User: I'm looking at an antibody Fv designed against the phage gp6-like head-tail connector protein from Eubacteriales.

Target: MKHISYSFSDSDIDAITFALTVFPSLELEETEAQAAINYQCCCSAGEKLLKHDTNIAPNEFRVILASLQAVQLINQGELEVDQETKQKCSSYLFTVNKLVSVFDKQMS

Starting design: VH: QITLKESGPTLVKPTQTLTLTCTVSGFSGSSYWDHWIRQPPGKALEWLGVIDFRGTKHYNAAFMSRLTITKDNSKNQVVLTMNNMDPVDTATYYCARISLFSFRLQYWGQGTLVTVSS VL: DIQMTQSPSSLSASVGDRVTITCKASQDISNFLAWYQQKPGKAPKLLIYDAKNRATGVPDRFSGSGYGTDFTFTISSLQPEDIATYFCQQDLIYPFTFGQGTKLEIK

This is the structural model for those sequences.
């Protein structure tokens, strides 16, 4: 993964940190080992973003992207969550769609 | 049981268009990326491209001028179209799937041999 | 594109031997490295992901290590059913790229 040149706004960080809390709560990993790895990466990424630390590891970017895409799937009705979570996902959808586009470009 | 199975012709002529369909079963939802990968006889695997749950696509630059990947979620199908086939495109073609939660090519189709000759 | 270079290209070993295959990436790929087994006429089977983690159902004799550009795949005690071609793959950035493979034979 190449260096990310995008500067995250406060609303970007709010959306990402929300997504990072939702992703582990879905518990859809095949193994407990993968769930632990994902959870650790989500926690570390979230902490760094809240501190405005730009030294995000490649595995942390991967779970950030996956978390944002999980929010997209929740908004599409493809993943079941409680109504409060679904409403919060909807409120972030514009920002999430923008951010997914940014991270997709980093994969190229 | 989770399966991916490629269809398609076993022989095409140069300049013709290849169409392969990957039929996917045993998965629920749409939290997946679907990939096409090929392997020329005796050579390394070559990644062709990917399509995600939104229909967003990424293609290998070496093939992107003649490559299209589409999906039809109602039929659980992912379709590869490759124009202007050449004998060097002779290979076994695989579809494969990555889970949003695991990020690995765990699931592969059996592969289908495509031969391009006149 | 990230080039993946494997060595050796072929290897002959006896049952019970320790087998080591290396993979070098042309640039830093962190731990975004997978190892596959492919038997003739079959699809690749994932053995190791994220450089060191065994996929579900993969025997303990298969292991991986490395970070950055230099990676190692090891079979601790070669079994007759391990005759196959083994190859690495990076999944950090598109296009995903594969090593040329190492053909493993039993003496």
């Amino acid at each position: 993964m190449k260096h990310i040149s995008y500067s995250f706004s406060d609303s970007d960080i709010d959306a990402i940190t929300f997504a990072l809390t939702v992703f582990p709560s879905l518990e859809l990993e095949e193994t407990e080992a993968q769930a632990a790895i994902n959870y650790q990466c989500c926690c570390s990424a979230g902490e760094k973003l809240l501190k405005h630390d730009t030294n995000i590891a490649p595995n942390e970017f991967r779970v950030i992207l996956a978390s944002l895409q999980a929010v997209q799937l929740i908004n599409q009705g493809e993943l079941e969550v409680d109504q409060e979570t679904k409403q919060k996902c909807s409120s972030y959808l514009f920002t999430v769609n923008k951010l997914v586009s940014v991270f997709d470009k980093q994969m190229s | 049981q989770i399966t991916l199975k490629e269809s398609g012709p076993t022989l095409v002529k140069p300049t013709q268009t290849l169409t392969l369909t990957c039929t996917v079963s045993g998965f629920s939802g749409s939290s997946y990326w679907d990939h096409w990968i090929r392997q020329p006889p005796g050579k390394a695997l070559e990644w062709l491209g990917v399509i995600d749950f939104r229909g967003t696509k990424h293609y290998n630059a070496a093939f992107m001028s003649r490559l299209t990947i589409t999906k039809d979620n109602s039929k659980n199908q992912v379709v590869l179209t490759m124009n202007n086939m050449d004998p060097v495109d002779t290979a076994t073609y695989y579809c494969a799937r990555i889970s949003l939660f695991s990020f690995r090519l765990q699931y592969w189709g059996q592969g289908t041999l495509v031969t391009v000759s006149s | 594109d990230i080039q993946m270079t494997q060595s050796p290209s072929s290897l002959s070993a006896s049952v019970g031997d320790r087998v080591t295959i290396t993979c070098k990436a042309s640039q830093d790929i962190s731990n975004f490295l997978a190892w596959y087994q492919q038997k003739p006429g079959k699809a690749p089977k994932l053995l190791i992901y994220d450089a060191k983690n065994r996929a579900t159902g993969v025997p303990d004799r298969f292991s991986g290590s490395g970070y950055g550009t230099d990676f190692t795949f090891t079979i601790s005690s070669l079994q007759p059913e391990d005759i196959a071609t083994y190859f690495c793959q990076q999944d950090l950035i598109y296009p995903f790229t594969f090593g040329q493979g190492t053909k493993l034979e039993i003496k």

How does it sit on the target?

Expert: The prediction cannot place it with confidence, so there are no reliable starting contacts. Every structure and change in binding discussed here is a computational prediction, not an experimental observation. Residues are numbered sequentially along each chain, without an antibody numbering scheme.

User: What does swapping heavy-chain Ser30 to Asn in CDR-H1 do?

Expert: The variant comes out ahead in the prediction and becomes the parent sequence, the base for further swaps. A defined pose appears, with Asn30 resting against target Glu78 and hydrogen bonding to it. The amide probably reaches that carboxylate more easily than serine's short hydroxyl.

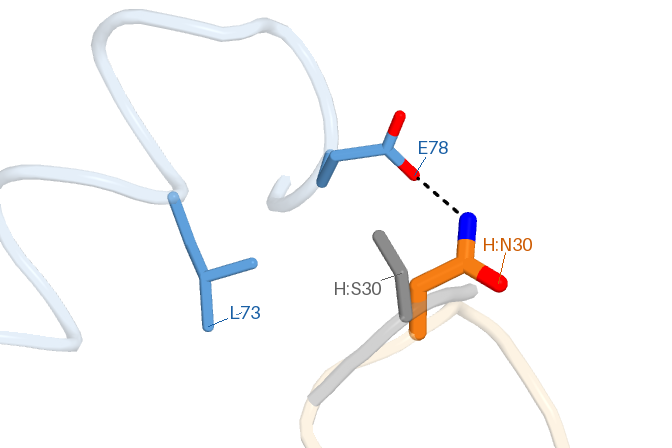
Heavy-chain Ser30 to Asn, with the old side chain gray, the new one orange, and target Leu73 and Glu78 blue. Here and below, any dashes link polar atoms that lie close in one sampled model; the text counts only contacts that most of the models share.

User: And light-chain Phe32 to Val in CDR-L1?

Expert: It comes out behind, so Phe32 stays. The ring lies against target Pro58, Asn59 and Arg62, whereas with valine the pose becomes uncertain. A small branched side chain probably cannot cover that helical surface.

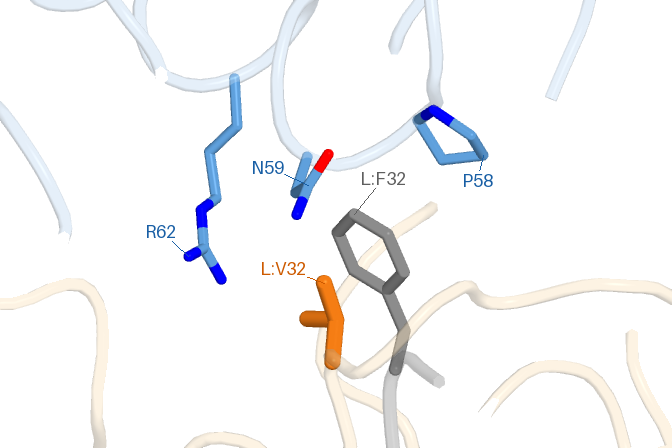
Light-chain Phe32 to Val, beside target Pro58, Asn59 and Arg62.

User: What about heavy-chain Arg54 to Asn in CDR-H2?

Expert: This comes out ahead and is carried forward. Arginine's salt bridge to target Asp104 gives way to hydrogen bonds with target Gln72 and Gln76. Heavy-chain His58 gains a hydrogen bond to that aspartate, though heavy-chain Phe103 loses contact with target Val63. A compact amide seems well matched to the glutamines.

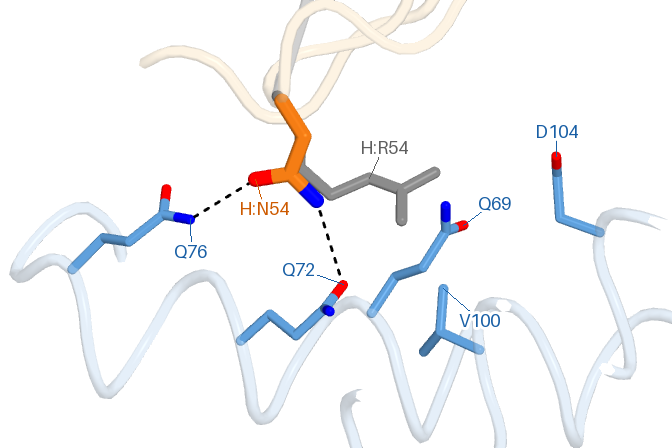
Heavy-chain Arg54 to Asn, near target Gln72, Gln76 and Asp104.

User: How does heavy-chain Ser31 to Tyr in CDR-H1 fare?

Expert: The prediction puts it ahead, and it joins the parent sequence. Serine only grazes target Leu73, while tyrosine settles against target Leu28 and Leu79, plausibly burying greasy surface. Heavy-chain Phe101 also gains contact with target Glu29.

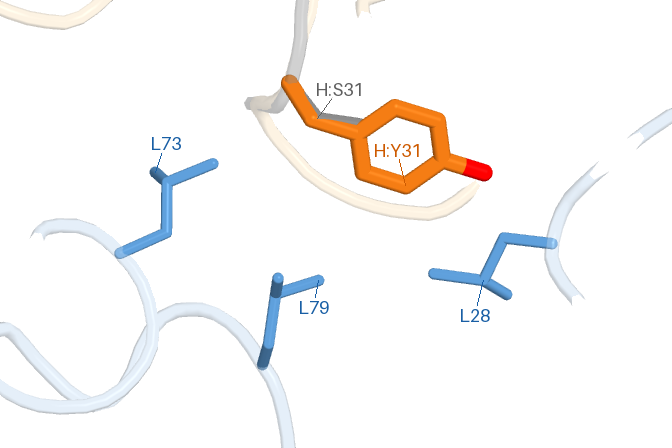
Heavy-chain Ser31 to Tyr, among target Leu28, Leu73 and Leu79.

User: And heavy-chain Phe101 to Met in CDR-H3?

Expert: It comes out far behind and is dropped. Phenylalanine contacts target Phe23, Leu26, Leu28 and Glu29, with a backbone hydrogen bond to Asn38. Methionine keeps all but Leu26. Although contacts form elsewhere, a flexible chain may fill this largely hydrophobic patch less well than a ring.

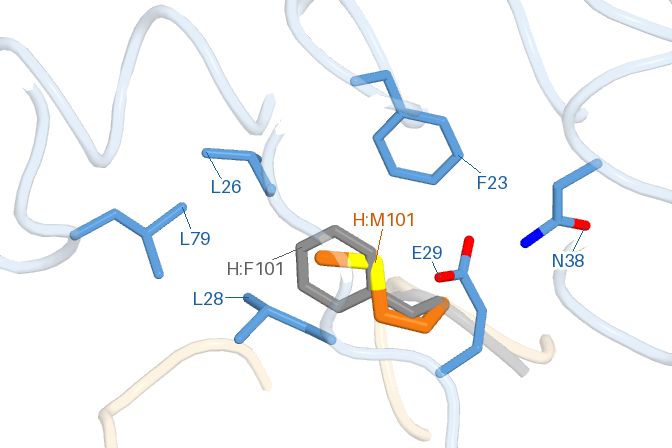
Heavy-chain Phe101 to Met, with target Phe23, Leu26, Leu28 and Asn38.

User: What about its neighbour, heavy-chain Leu100 to Phe?

Expert: That variant comes out behind, so leucine remains. Leucine sits along target Ala66, Gln69 and Ala70. The ring keeps both alanines and reaches target Phe23 and Leu73, but gives up Gln69. It may be too bulky to sit comfortably on this helix.

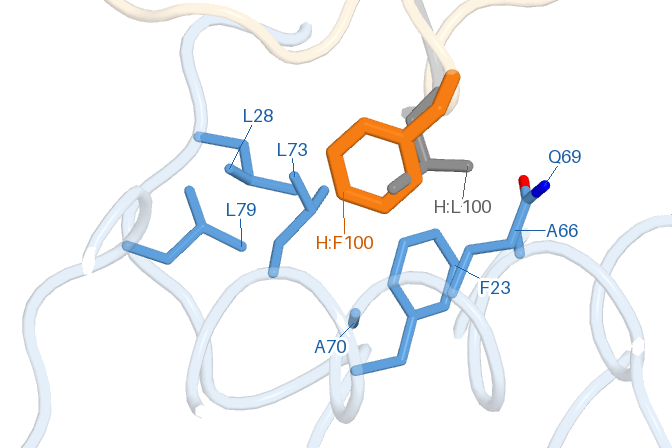
Heavy-chain Leu100 to Phe, with target Phe23, Ala66, Gln69, Ala70 and Leu73.

User: And heavy-chain Phe101 to Leu?

Expert: It lands far behind, and the parent sequence stands. Like methionine, leucine retains target Phe23, Leu28 and Glu29 but misses Leu26. The backbone bond to target Asn38 also goes, as does the salt bridge between light-chain Asp50 and target Arg62. Hydrophobicity alone appears insufficient here.

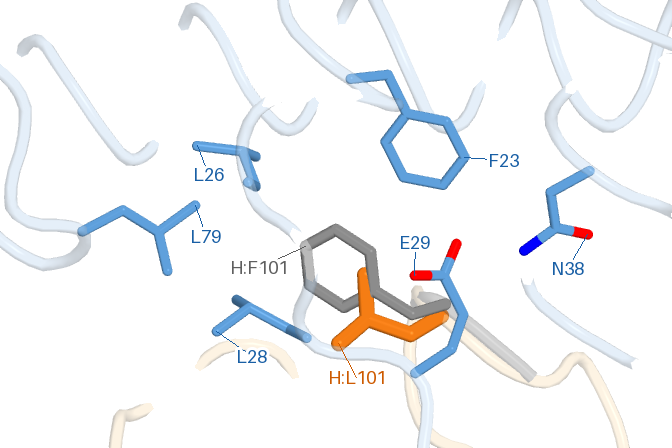
Heavy-chain Phe101 to Leu, with target Phe23, Leu26, Leu28 and Asn38.

User: What happens with heavy-chain Phe53 to Val in CDR-H2?

Expert: It comes out about level and is not kept. Both side chains lean on target Gln69 and Leu73. Changes elsewhere may cancel: target Arg62, for example, loses its salt bridge to light-chain Asp50 but gains a backbone hydrogen bond from light-chain Asp91.

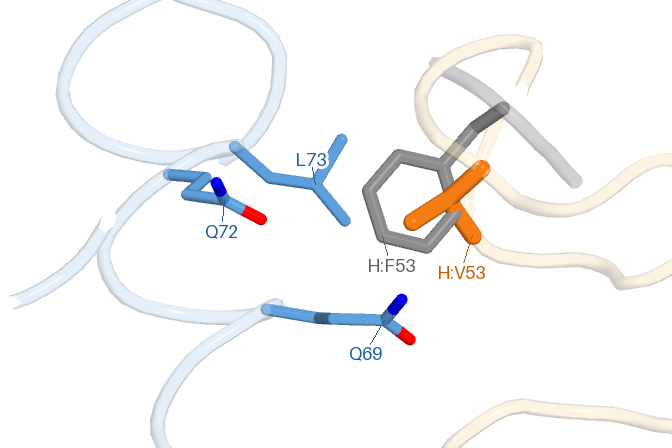
Heavy-chain Phe53 to Val, beside target Gln69, Gln72 and Leu73.

User: What about the reversal, heavy-chain Asn54 to Arg?

Expert: Arginine comes out behind, so Asn54 stays. The salt bridge to target Asp104 returns, but the bonds to target Gln72 and Gln76 disappear, and heavy-chain His58 loses its hold on the aspartate. The hydrogen-bond network seems worth more than the charge pair.

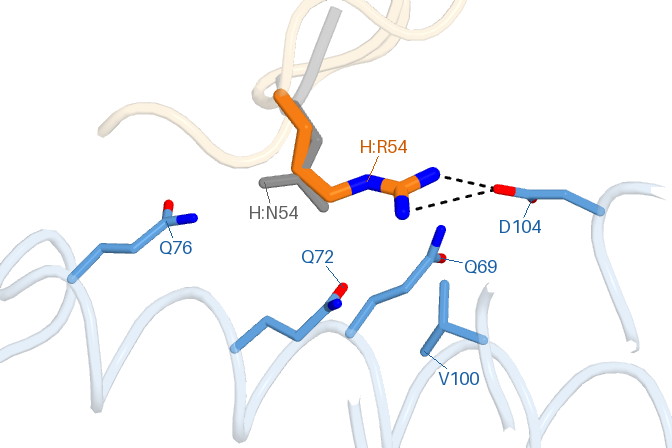
Heavy-chain Asn54 to Arg, near target Gln72, Gln76 and Asp104.

User: And heavy-chain Ser102 to Leu in CDR-H3?

Expert: The prediction places it far behind, and serine is retained. Serine just brushes target Glu29 and Gln34, while leucine presses against target Glu30. Heavy-chain Tyr31 loses target Leu28, and heavy-chain Leu100 loses target Ala66 and Ala70, suggesting that the added bulk displaces its neighbours.

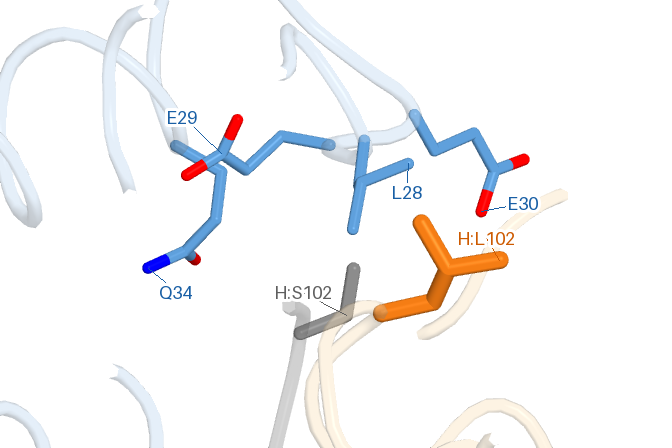
Heavy-chain Ser102 to Leu, near target Glu29, Glu30 and Gln34.

User: How about heavy-chain Trp33 to Phe in CDR-H1?

Expert: This comes out ahead and becomes the parent sequence. Tryptophan rests on target Gln69, which phenylalanine hardly reaches. The contacts do not explain the gain.

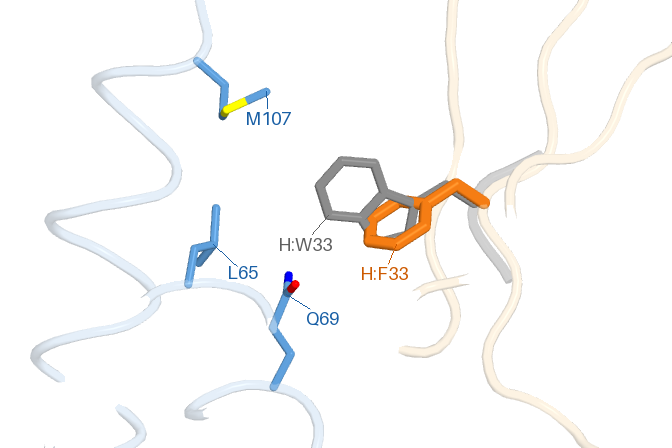
Heavy-chain Trp33 to Phe, with target Leu65, Gln69 and Met107.

User: On that background, what does heavy-chain Phe53 to Val do?

Expert: It again comes out roughly level, and Phe53 stays. Contact with target Gln69 and Leu73 persists, so the ring seems dispensable. Heavy-chain Asn54 gains packing against target Gln72, while heavy-chain Asp52 comes near the similarly charged target Asp104.

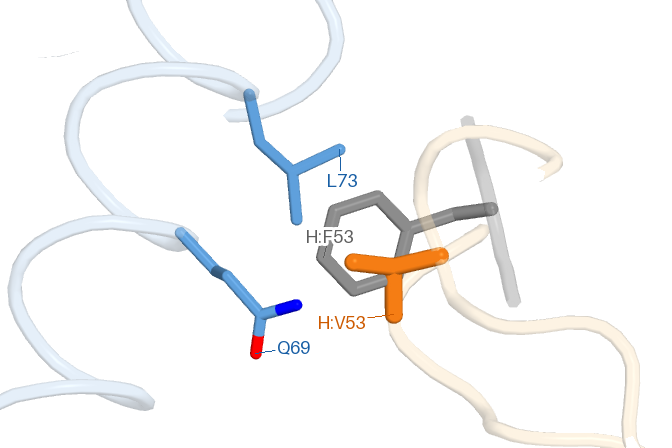
Heavy-chain Phe53 to Val, beside target Gln69 and Leu73.

User: And heavy-chain Asn30 to Ile?

Expert: It comes out far behind and is discarded. Asparagine hydrogen bonds to target Glu78, which isoleucine's side chain cannot do, and no dependable pose remains. That polar contact may help fix the binder's placement.

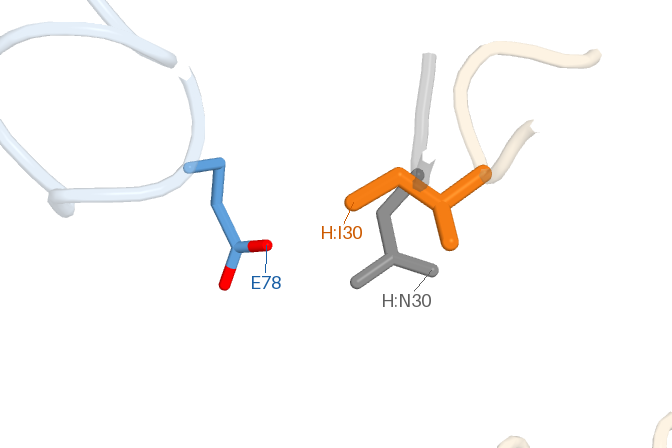
Heavy-chain Asn30 to Ile, beside target Glu78.

User: What about heavy-chain Leu100 to Asn?

Expert: This falls far behind, leaving leucine in place. Its packing on target Ala66, Gln69 and Ala70 disappears, and asparagine finds no lasting partner. Heavy-chain Phe101 also loses target Leu26, and heavy-chain Phe103 loses target Val63 and Ala66. Together with the phenylalanine variant, this suggests a preference for a medium-sized nonpolar side chain.

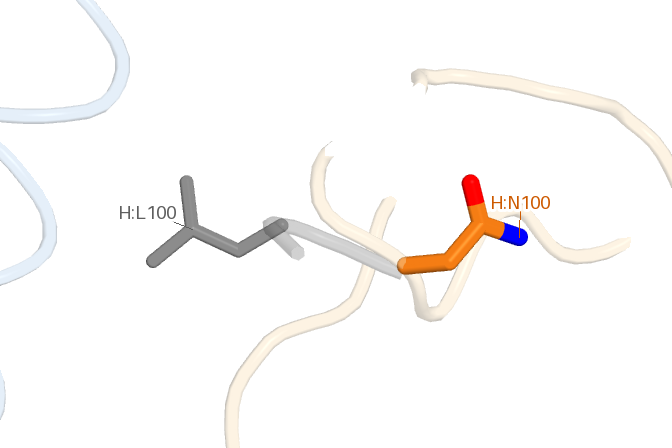
Heavy-chain Leu100 to Asn, with the old binder overlaid on the new pose and no target residue near enough to draw.

User: How does light-chain Asn31 to Arg in CDR-L1 fare?

Expert: It comes out far behind, so asparagine stays. The hydrogen bond to target Asn59 is lost, arginine makes no consistent contact, and light-chain Ile93 leaves target Ser108. The long, charged side chain probably cannot fit where the short amide pairs up.

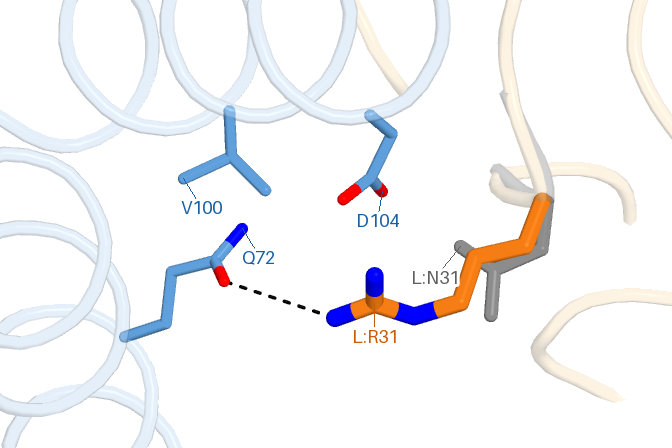
Light-chain Asn31 to Arg, with the old binder overlaid on the new pose and target Gln72, Val100 and Asp104 drawn.

User: And light-chain Tyr94 to Thr in CDR-L3?

Expert: Threonine comes out behind and is not adopted. Tyrosine covers target Met107 and Ser108 and shares a backbone-to-backbone hydrogen bond with Met107, which threonine merely skims. Light-chain Ile93 loses both residues too, and heavy-chain His58 loses its bond to target Asp104. The ring may steady the target's C-terminus.

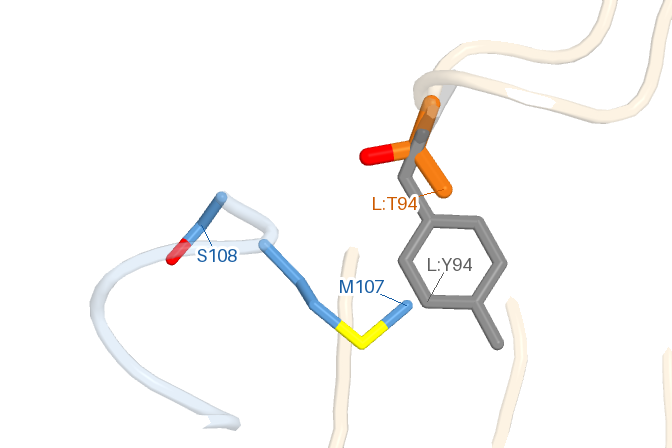
Light-chain Tyr94 to Thr, beside target Met107 and Ser108.

User: What about light-chain Ile93 to Val, next door?

Expert: The two come out about level, and the parent sequence is unchanged. Isoleucine touches target Met1, Met107 and Ser108, while valine keeps only Met107. The extra reach apparently adds little.

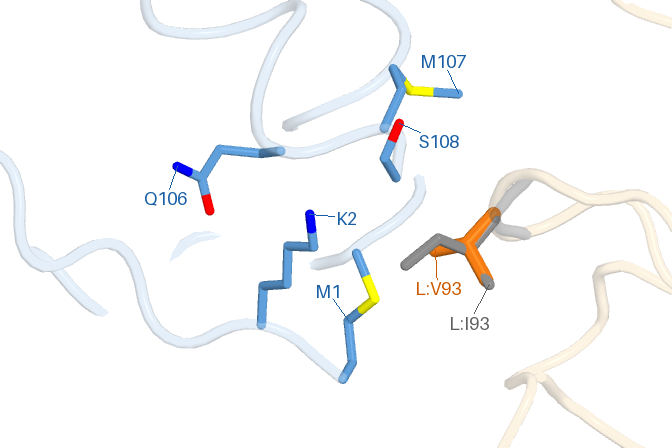
Light-chain Ile93 to Val, with target Met1, Met107 and Ser108.

User: And light-chain Phe32 to Asn?

Expert: It comes out far behind, so phenylalanine remains. A hydrogen bond to target Arg62 replaces the ring's packing across Pro58, Asn59 and Arg62, and heavy-chain His58 and Phe103 each lose some packing. As with valine, the missing broad ring is the likely cause.

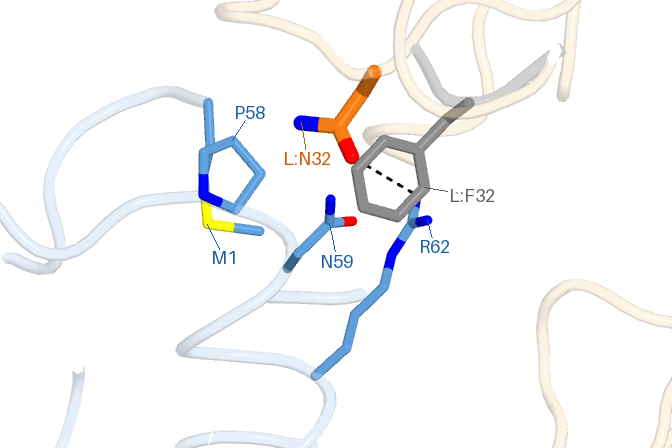
Light-chain Phe32 to Asn, beside target Pro58, Asn59 and Arg62.

User: Which design is best overall?

Expert: The one combining heavy-chain Ser30 to Asn, Ser31 to Tyr, Trp33 to Phe and Arg54 to Asn, with the light chain unchanged. It comes out far ahead of the start, with a confidently predicted interface.

Its sequence is: VH: QITLKESGPTLVKPTQTLTLTCTVSGFSGNYYFDHWIRQPPGKALEWLGVIDFNGTKHYNAAFMSRLTITKDNSKNQVVLTMNNMDPVDTATYYCARISLFSFRLQYWGQGTLVTVSS VL: DIQMTQSPSSLSASVGDRVTITCKASQDISNFLAWYQQKPGKAPKLLIYDAKNRATGVPDRFSGSGYGTDFTFTISSLQPEDIATYFCQQDLIYPFTFGQGTKLEIK

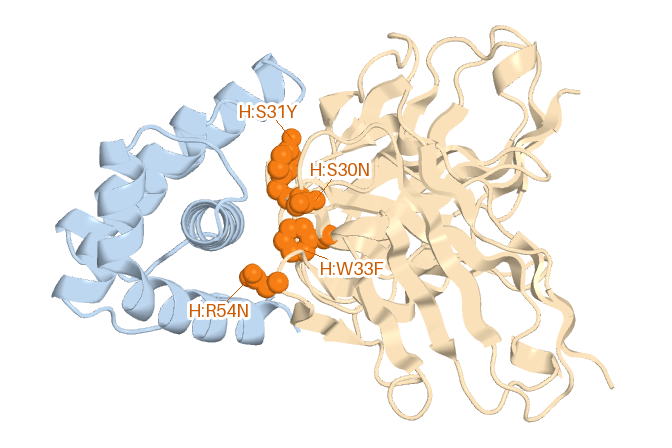
The whole final complex, with the target pale blue, the binder pale orange and side chains that differ from the start as orange spheres.

User: So what does this target want from a binder?

Expert: The predictions favor a hydrophobic centre on the heavy chain: Leu100 against target Ala66 and Ala70, an aromatic Phe101 against target Phe23, Leu26 and Leu28, and Tyr31 against target Leu28 and Leu79. On the light chain they favor rings at Phe32, over target Pro58, Asn59 and Arg62, and at Tyr94, by the target's C-terminus.

Around these they favor short amides: heavy-chain Asn30 for target Glu78, heavy-chain Asn54 for target Gln72 and Gln76, and light-chain Asn31 for target Asn59. Phenylalanine is preferred to tryptophan at heavy-chain 33, while heavy-chain 53 and light-chain 93 tolerate valine. Heavy-chain Phe103, Arg104 and Tyr107 and light-chain Leu92 also make contacts, but no variant tests them.

For predicted binding, avoid trading the key rings for nonaromatic side chains, enlarging heavy-chain Leu100 or Ser102, making heavy-chain 100 polar or heavy-chain 30 nonpolar, and placing arginine at heavy-chain 54 or light-chain 31.